A surface that mixes exposed aromatic rings with lysines and arginines asks two things of a binder: it must cover the greasy rings, and it must accommodate the flexible, positively charged side chains beside them. The helical site on bacterial large ribosomal subunit protein uL29 poses this problem to an 83-residue minibinder.

Target sequence: MKAEELRGKSPDQLRDQLVALKKEAFNLRFQAATNQLENTARMRVVRRDAARVLTILNQKAAEAAK

Starting binder: SPETAREAREALRLAARQVSGEEVRILARGLSILKGTETAKRLIEKLIRSAQSIDKEAGRAMIKKIVPKMAPNIRDVDRARNQ

Computed backbone of the complex, before any changes:
């Protein structure tokens, strides 16, 4: 997921994307806890993408407060 | 799907016979968040199978292990919705 693509999204679009990423993280963590997880690389990607989305969402919120 | 939603309600009804109302509410929320995933289907099957077991204490113990693992993830999703 590219930062450039994310910066073009509205705060509402970014929030929806963050929720979707957190739902997928829940799915993967639950699979891991029940010994069903086969793709650990996906957990890393989802975690990284969620961090990027949150960072950009916070940046946009800070810019709007000015 | 309608069939999956019906099975989820049955699974939760059966779980209500084995664990507290609070634990059932956490299961219901987790299933709602995981709606449409294979993980949700497998959990539904496990809950139904657990309720059909002759060893009722093992079934109850299984549910009580799952619930604490769901609660932090539910909070994480709810927190993201409030960003």
């Amino acid at each position: 997921m590219k930062a450039e693509e994310l910066r073009g999204k509205s705060p509402d679009q970014l929030r929806d994307q963050l929720v979707a990423l957190k739902k997928e993280a829940f799915n993967l963590r639950f699979q891991a806890a029940t010994n069903q997880l086969e793709n650990t690389a996906r957990m890393r990607v989802v975690r990284r993408d969620a961090a990027r989305v949150l960072t950009i969402l916070n940046q946009k919120a800070a810019e709007a407060a000015k | 799907s309608p069939e999956t939603a019906r099975e989820a309600r049955e699974a939760l009804r059966l779980a209500a016979r084995q664990v507290s109302g609070e634990e059932v509410r956490i299961l219901a929320r987790g299933l709602s968040i995981l709606k449409g995933t294979e993980t949700a289907k497998r959990l539904i099957e496990k809950l139904i199978r657990s309720a059909q077991s002759i060893d009722k204490e093992a079934g109850r113990a299984m549910i009580k292990k799952i619930v604490p693992k769901m609660a932090p993830n539910i909070r994480d999703v709810d927190r993201a919705r409030n960003q």

All structures and binding outcomes here are computed predictions, not experimental measurements. Each variant is made from the parent sequence, meaning the best design so far, and is compared with it. Edits always refer to the binder, and target residues are marked as such.

## Variant 1

What does L43V/N73L do to the starting binder?

The variant is predicted to bind far worse, and the parent sequence stays. In helix 3, binder L43 rests against target F30, while the smaller valine meets both target F26 and F30. In helix 4, leucine keeps the contact of N73 with target F26 but cannot replace its hydrogen bond to target R29. That loss may contribute, although neither edit is tested alone and neighboring contacts also rearrange.

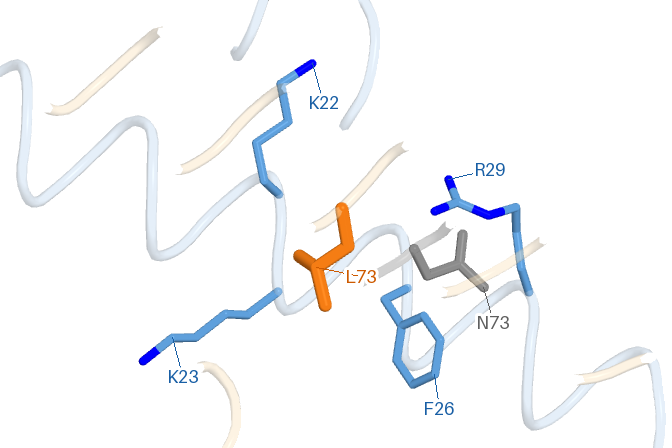
N73L is shown with target K22, K23, F26 and R29, with the old side chain in gray, the new one in orange and target residues in blue. In every panel, a dashed line is a polar contact in that particular model; the discussion ignores those that don't recur across predictions.

## Variant 2

How does V19I/L43V/K46V/N73L fare?

This combination is computed to be favorable and becomes the parent sequence. Binder K46 in helix 3 has no stable partner, whereas V46 lies against target F30. The binder shifts, with V43 touching target F26 and F30, and L73 touching target K23 and F26.

Only V19I/K46V separates this from variant 1, so that pair accounts for the reversal. Extra nonpolar cover for target F30 is the likelier explanation, since binder loop position 19 makes no lasting contact before or after.

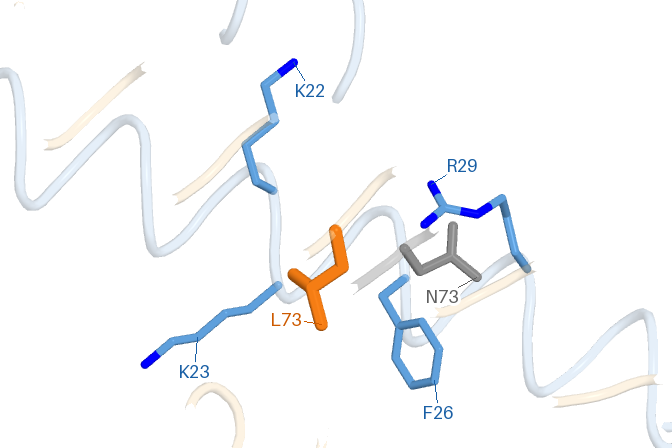
N73L appears alongside target K22, K23, F26 and R29.

## Variant 3

What follows from D76E/Q83R, near the binder's C terminus?

Predicted binding is far worse, so both edits are dropped. Glutamate at helix 4 position 76 preserves the salt bridge to target K22. Terminal Q83, however, has a backbone hydrogen bond with target R15 and leans on target L54 and L57, and arginine retains none of this as the binder shifts. Losing that anchor is a plausible cause, though D76E may share responsibility.

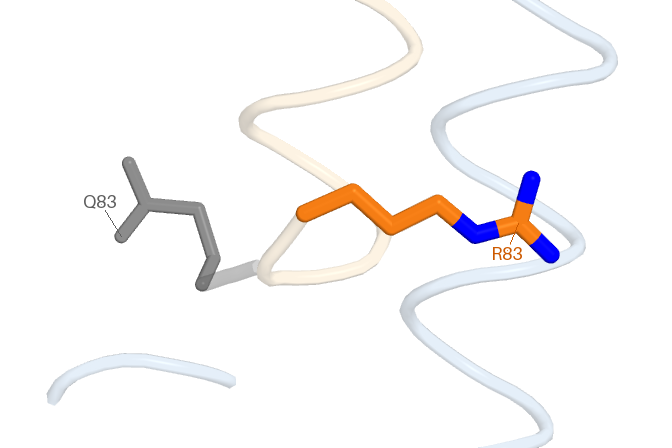
Q83R is shown with the old binder laid onto the new pose, with no target residue near enough to draw.

## Variant 4

What is the effect of K69L in helix 4?

The variant is predicted to bind better, and L69 is carried forward. Both side chains lie against target F26 and R29, although a backbone hydrogen bond to that arginine disappears. Leucine probably suits the spot because it offers hydrocarbon to the aromatic ring without placing a positive charge beside the arginine.

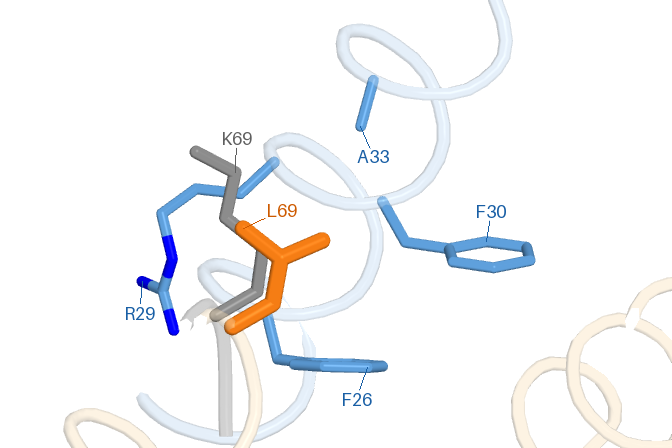
K69L is seen among target F26, R29, F30 and A33.

## Variant 5

How does the binder respond to I33E/L69I/L73E/D76N?

It is predicted to bind far worse, and the set is discarded. In the parent sequence, I33 makes a backbone hydrogen bond with target K23, L69 and L73 cover target F26, and D76 pairs with target K22. The variant has no reliable bound arrangement, so its contacts cannot be read. A carboxylate at position 73 could be costly against an aromatic ring, but it is only one of four changes.

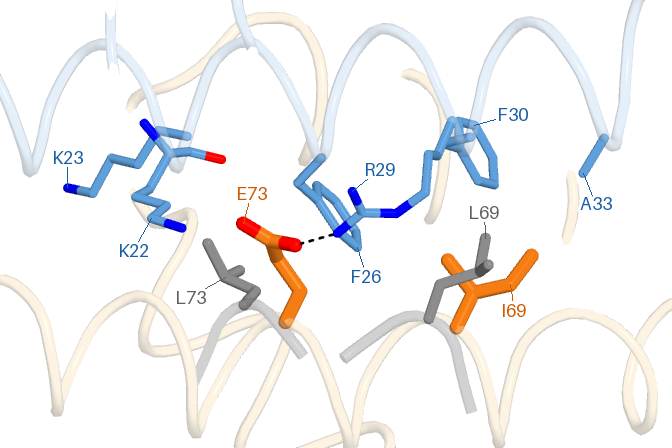
L73E and L69I are drawn with target K22, K23, F26, R29, F30 and A33.

## Variant 6

What happens with R42Q/P72D?

The pair is computed to be favorable and joins the parent sequence. In helix 3, R42 grazes target F30, and glutamine brushes target N27, F30 and Q31. In helix 4, aspartate gives up the faint contact of P72 with target R29. Elsewhere, binder V46 reaches target T34, while D76 loses its salt bridge to target K22.

These contacts do not clearly explain the gain. Both edits make the binder's charge more negative, which may help near a basic site.

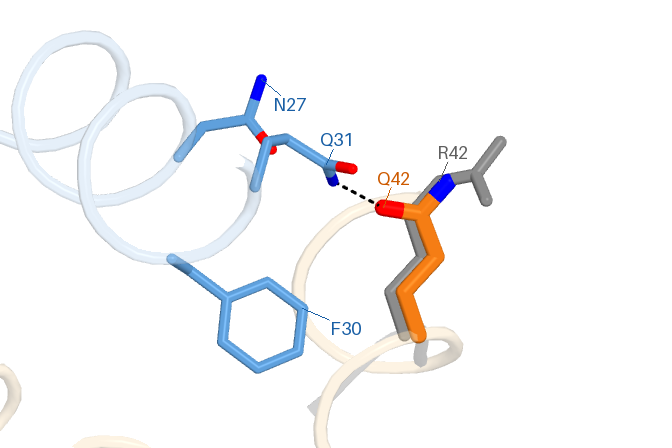
R42Q is shown beside target N27, F30 and Q31.

## Variant 7

How does A80E, late in helix 4, affect binding?

The edit is computed to be unfavorable, and alanine stays. Glutamate still touches target L18, as alanine does, but binder Q83 loses its hold on target R15, L54 and L57. A longer, charged side chain seems to fit this nonpolar spot poorly and to dislodge the binder's end.

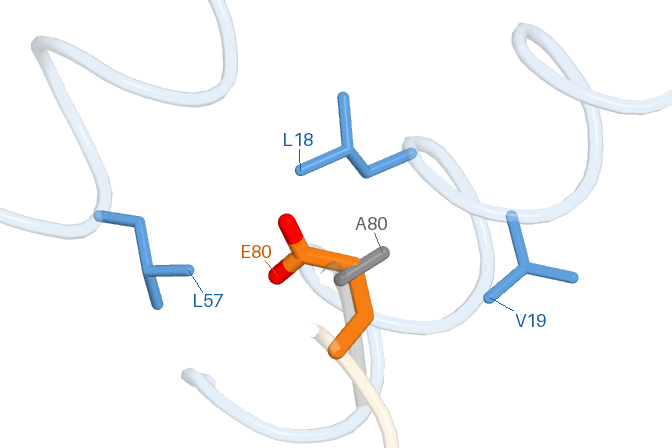
A80E appears with target L18, V19 and L57.

## Variant 8

What does K65L in helix 4 bring?

Predicted binding is essentially unchanged, so the parent sequence keeps lysine. Either side chain rests on target A33, and the variant loses the contact between binder M62 and target T34. The hydrocarbon stem of lysine may already supply what a small alanine partner can use.

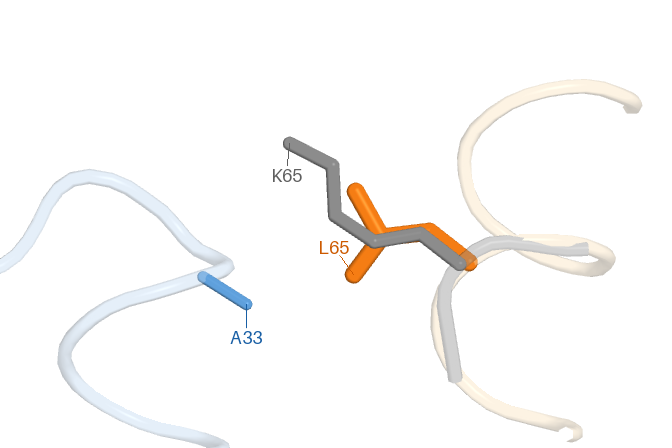
K65L is drawn next to target A33.

## Variant 9

What comes of A80G?

This variant is predicted to bind worse and is set aside. Alanine sits against target L18, whereas glycine only skims target R15 and L18. Removing the methyl group probably sacrifices packing and may loosen the helix. Together with A80E, this suggests a preference for a small, nonpolar side chain here.

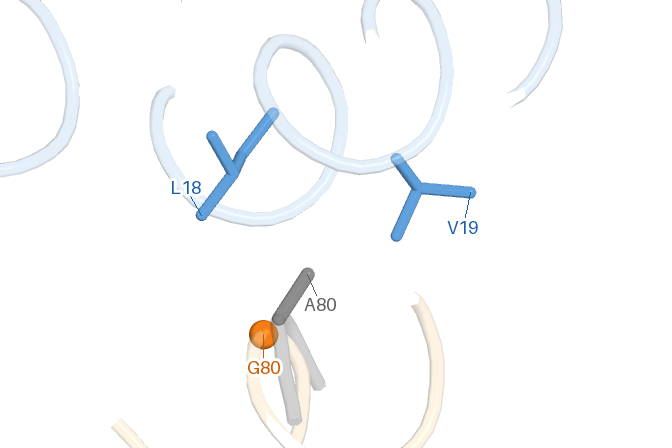
A80G is shown with target L18 and V19.

## Variant 10

How does K65Y/L69Y compare with the parent sequence?

The two tyrosines are computed to be unfavorable and are not kept. Y65 maintains contact with target A33, and Y69 adds that residue to its existing partners, target F26 and R29. Meanwhile, binder V46 and M62 both lose target T34. The bulky rings may hold the neighboring surfaces apart, though their separate effects are unknown.

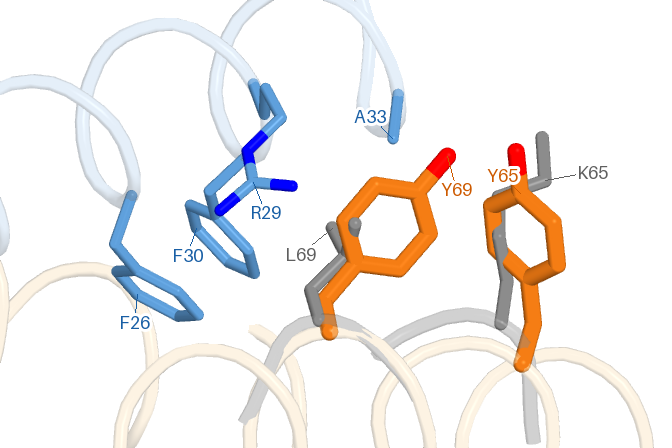
L69Y and K65Y are pictured with target F26, R29, F30 and A33.

## Variant 11

What happens when Q42R/V43L restores two starting residues in helix 3?

The variant is predicted to bind about as well, and the parent sequence stands. Leucine meets target F26 and F30 just as valine does, and arginine, like glutamine, makes only glancing contacts. Unless the two effects cancel, both positions have some latitude, which hints that P72D matters in variant 6.

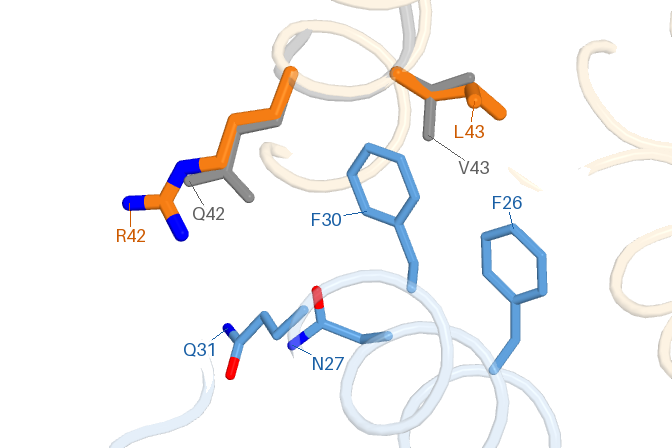
V43L and Q42R appear beside target F26, N27, F30 and Q31.

## Variant 12

What is the result of I33V/L69I/L73W/A80D?

The set is computed to be strongly unfavorable and is abandoned. The original residues engage target L18, K23, F26 and R29, but the variant cannot be placed on the target with confidence. Tryptophan may crowd position 73, and aspartate at 80 may repeat the difficulty of glutamate. Neither explanation is tested separately.

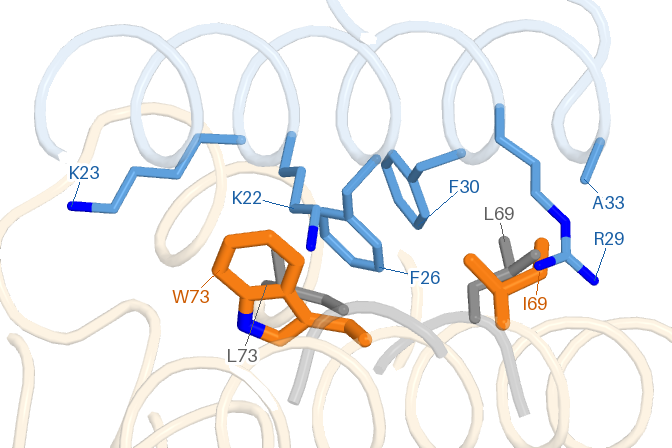
L69I and L73W are shown among target K22, K23, F26, R29, F30 and A33.

## Variant 13

How does L34V in helix 2 turn out?

Its computed effect is roughly neutral, and leucine is retained. L34 presses against target K23 and F26, which the shorter valine scarcely reaches, while binder A80 gains contact with target V19. Either that gain compensates, or close packing at position 34 contributes little.

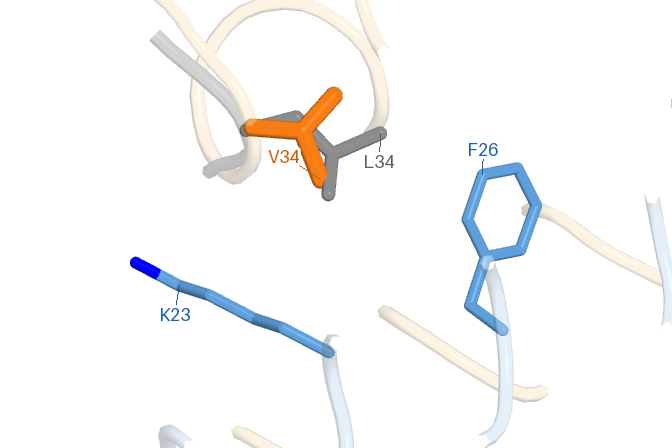
L34V is drawn with target K23 and F26.

## Variant 14

What does I33L/R79E do?

Predicted binding stays about level, leaving the parent sequence in place. Binder position 33 in helix 2 keeps its hydrogen bond with target K23, a backbone interaction that need not depend on side-chain branching. Position 79 in helix 4 has no persistent partner with either charge, so adding negative charge does not appear to help everywhere.

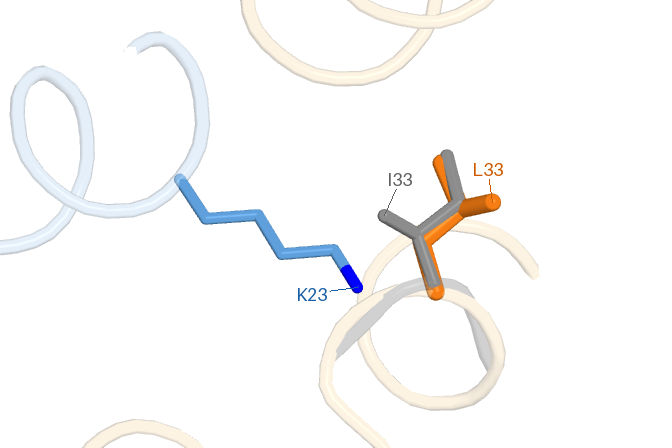
I33L is seen beside target K23.

## Variant 15

Where does I33S/L34W/K65V/Q83E lead?

Binding is predicted to be far worse, and none of the edits is kept. Binder S33 and V65 retain only faint contacts with target K23 and A33, respectively, while W34 still covers target K23 and F26. E83 lets go of target R15, L54 and L57, and binder R81 comes near the like charge of target K23. The detached terminus echoes variant 3, but several losses could be adding up.

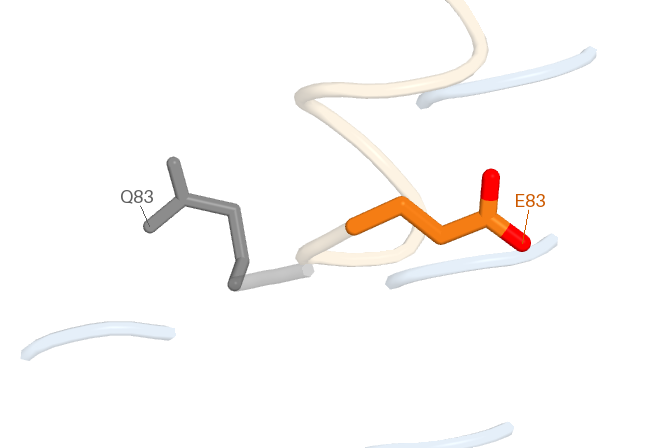
Q83E is shown with the old binder overlaid on the new pose, and no target residue lies close enough to draw.

## Variant 16

What is the outcome of M62V/L73D in helix 4?

This pair is computed to be highly unfavorable, so the parent sequence remains. Beforehand, M62 touches target T34 and L73 lies against target K23 and F26; afterward, no dependable complex emerges. As in variant 5, the cost of stripping water from a carboxylate beside the ring may outweigh any attraction to the lysine. Shortening M62 could also contribute.

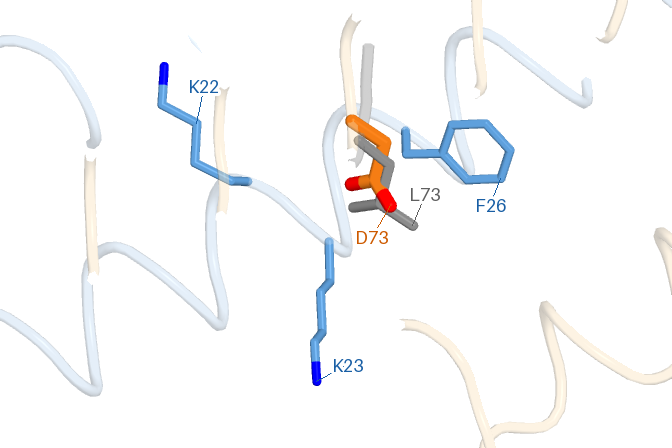
L73D appears with target K22, K23 and F26.

## Variant 17

How does V43T/L69I/V77S/Q83N perform?

The variant is predicted to bind far worse and is not adopted. Its position on the target is too uncertain to assign contacts. Hydroxyl groups arrive where V43 meets target F26 and F30 and where V77 meets target V19, and the terminal side chain shortens, so weaker nonpolar packing is a reasonable guess. L69I appears in three variants with large predicted losses, but never alone, so its role is unresolved.

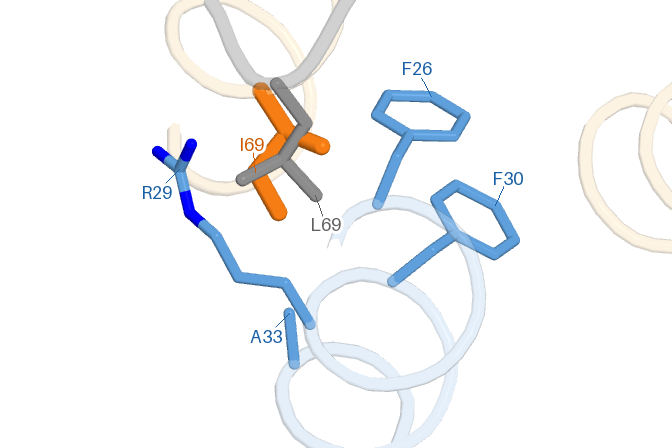
L69I is pictured with target F26, R29, F30 and A33.

## What the target wants

The best design is variant 6, which carries V19I/R42Q/L43V/K46V/K69L/P72D/N73L relative to the start. It is predicted to bind far better than the starting binder, with a confidently modelled interface.

Final binder: SPETAREAREALRLAARQISGEEVRILARGLSILKGTETAKQVIEVLIRSAQSIDKEAGRAMIKKIVPLMADLIRDVDRARNQ

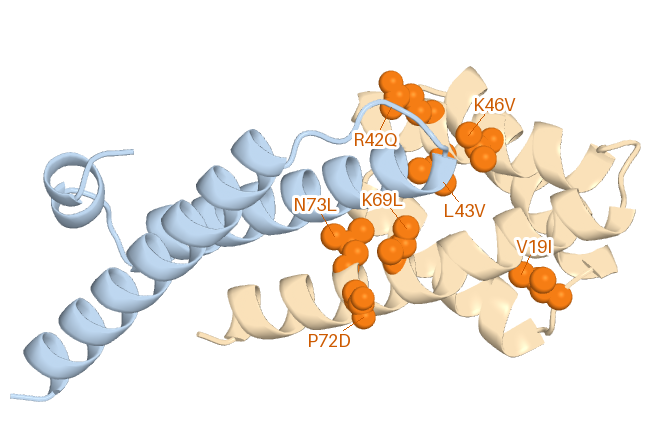
The whole final complex shows the target in pale blue and the binder in pale orange, with side chains that differ from the start as orange spheres.

The predictions favor medium-sized nonpolar side chains around target F26 and F30, supplied by binder L34, V43, V46, I66, L69, M70 and L73. The clearest single gain is leucine in place of lysine at 69, beside target R29. Hydrogen bonds border this patch, between binder T39 and target N27 and, through the backbone, between binder I33 and target K23.

Farther along, the favored design sets D76 against target K22, V77 against target V19 and a small alanine at 80 against target L18. Binder Q83 holds the terminus to target R15, L54 and L57. Binder positions 33, 34 and 43 appear to accept similar aliphatic residues, and 42, 65 and 79 seem to tolerate a change of charge.

The predictions argue against glycine or glutamate at binder position 80. With less certainty, because the edits come in groups, they also disfavor acidic residues at 73, charged residues at 83, bulky aromatics at 65, 69 and 73, and polar replacements for the valines at 43 and 77.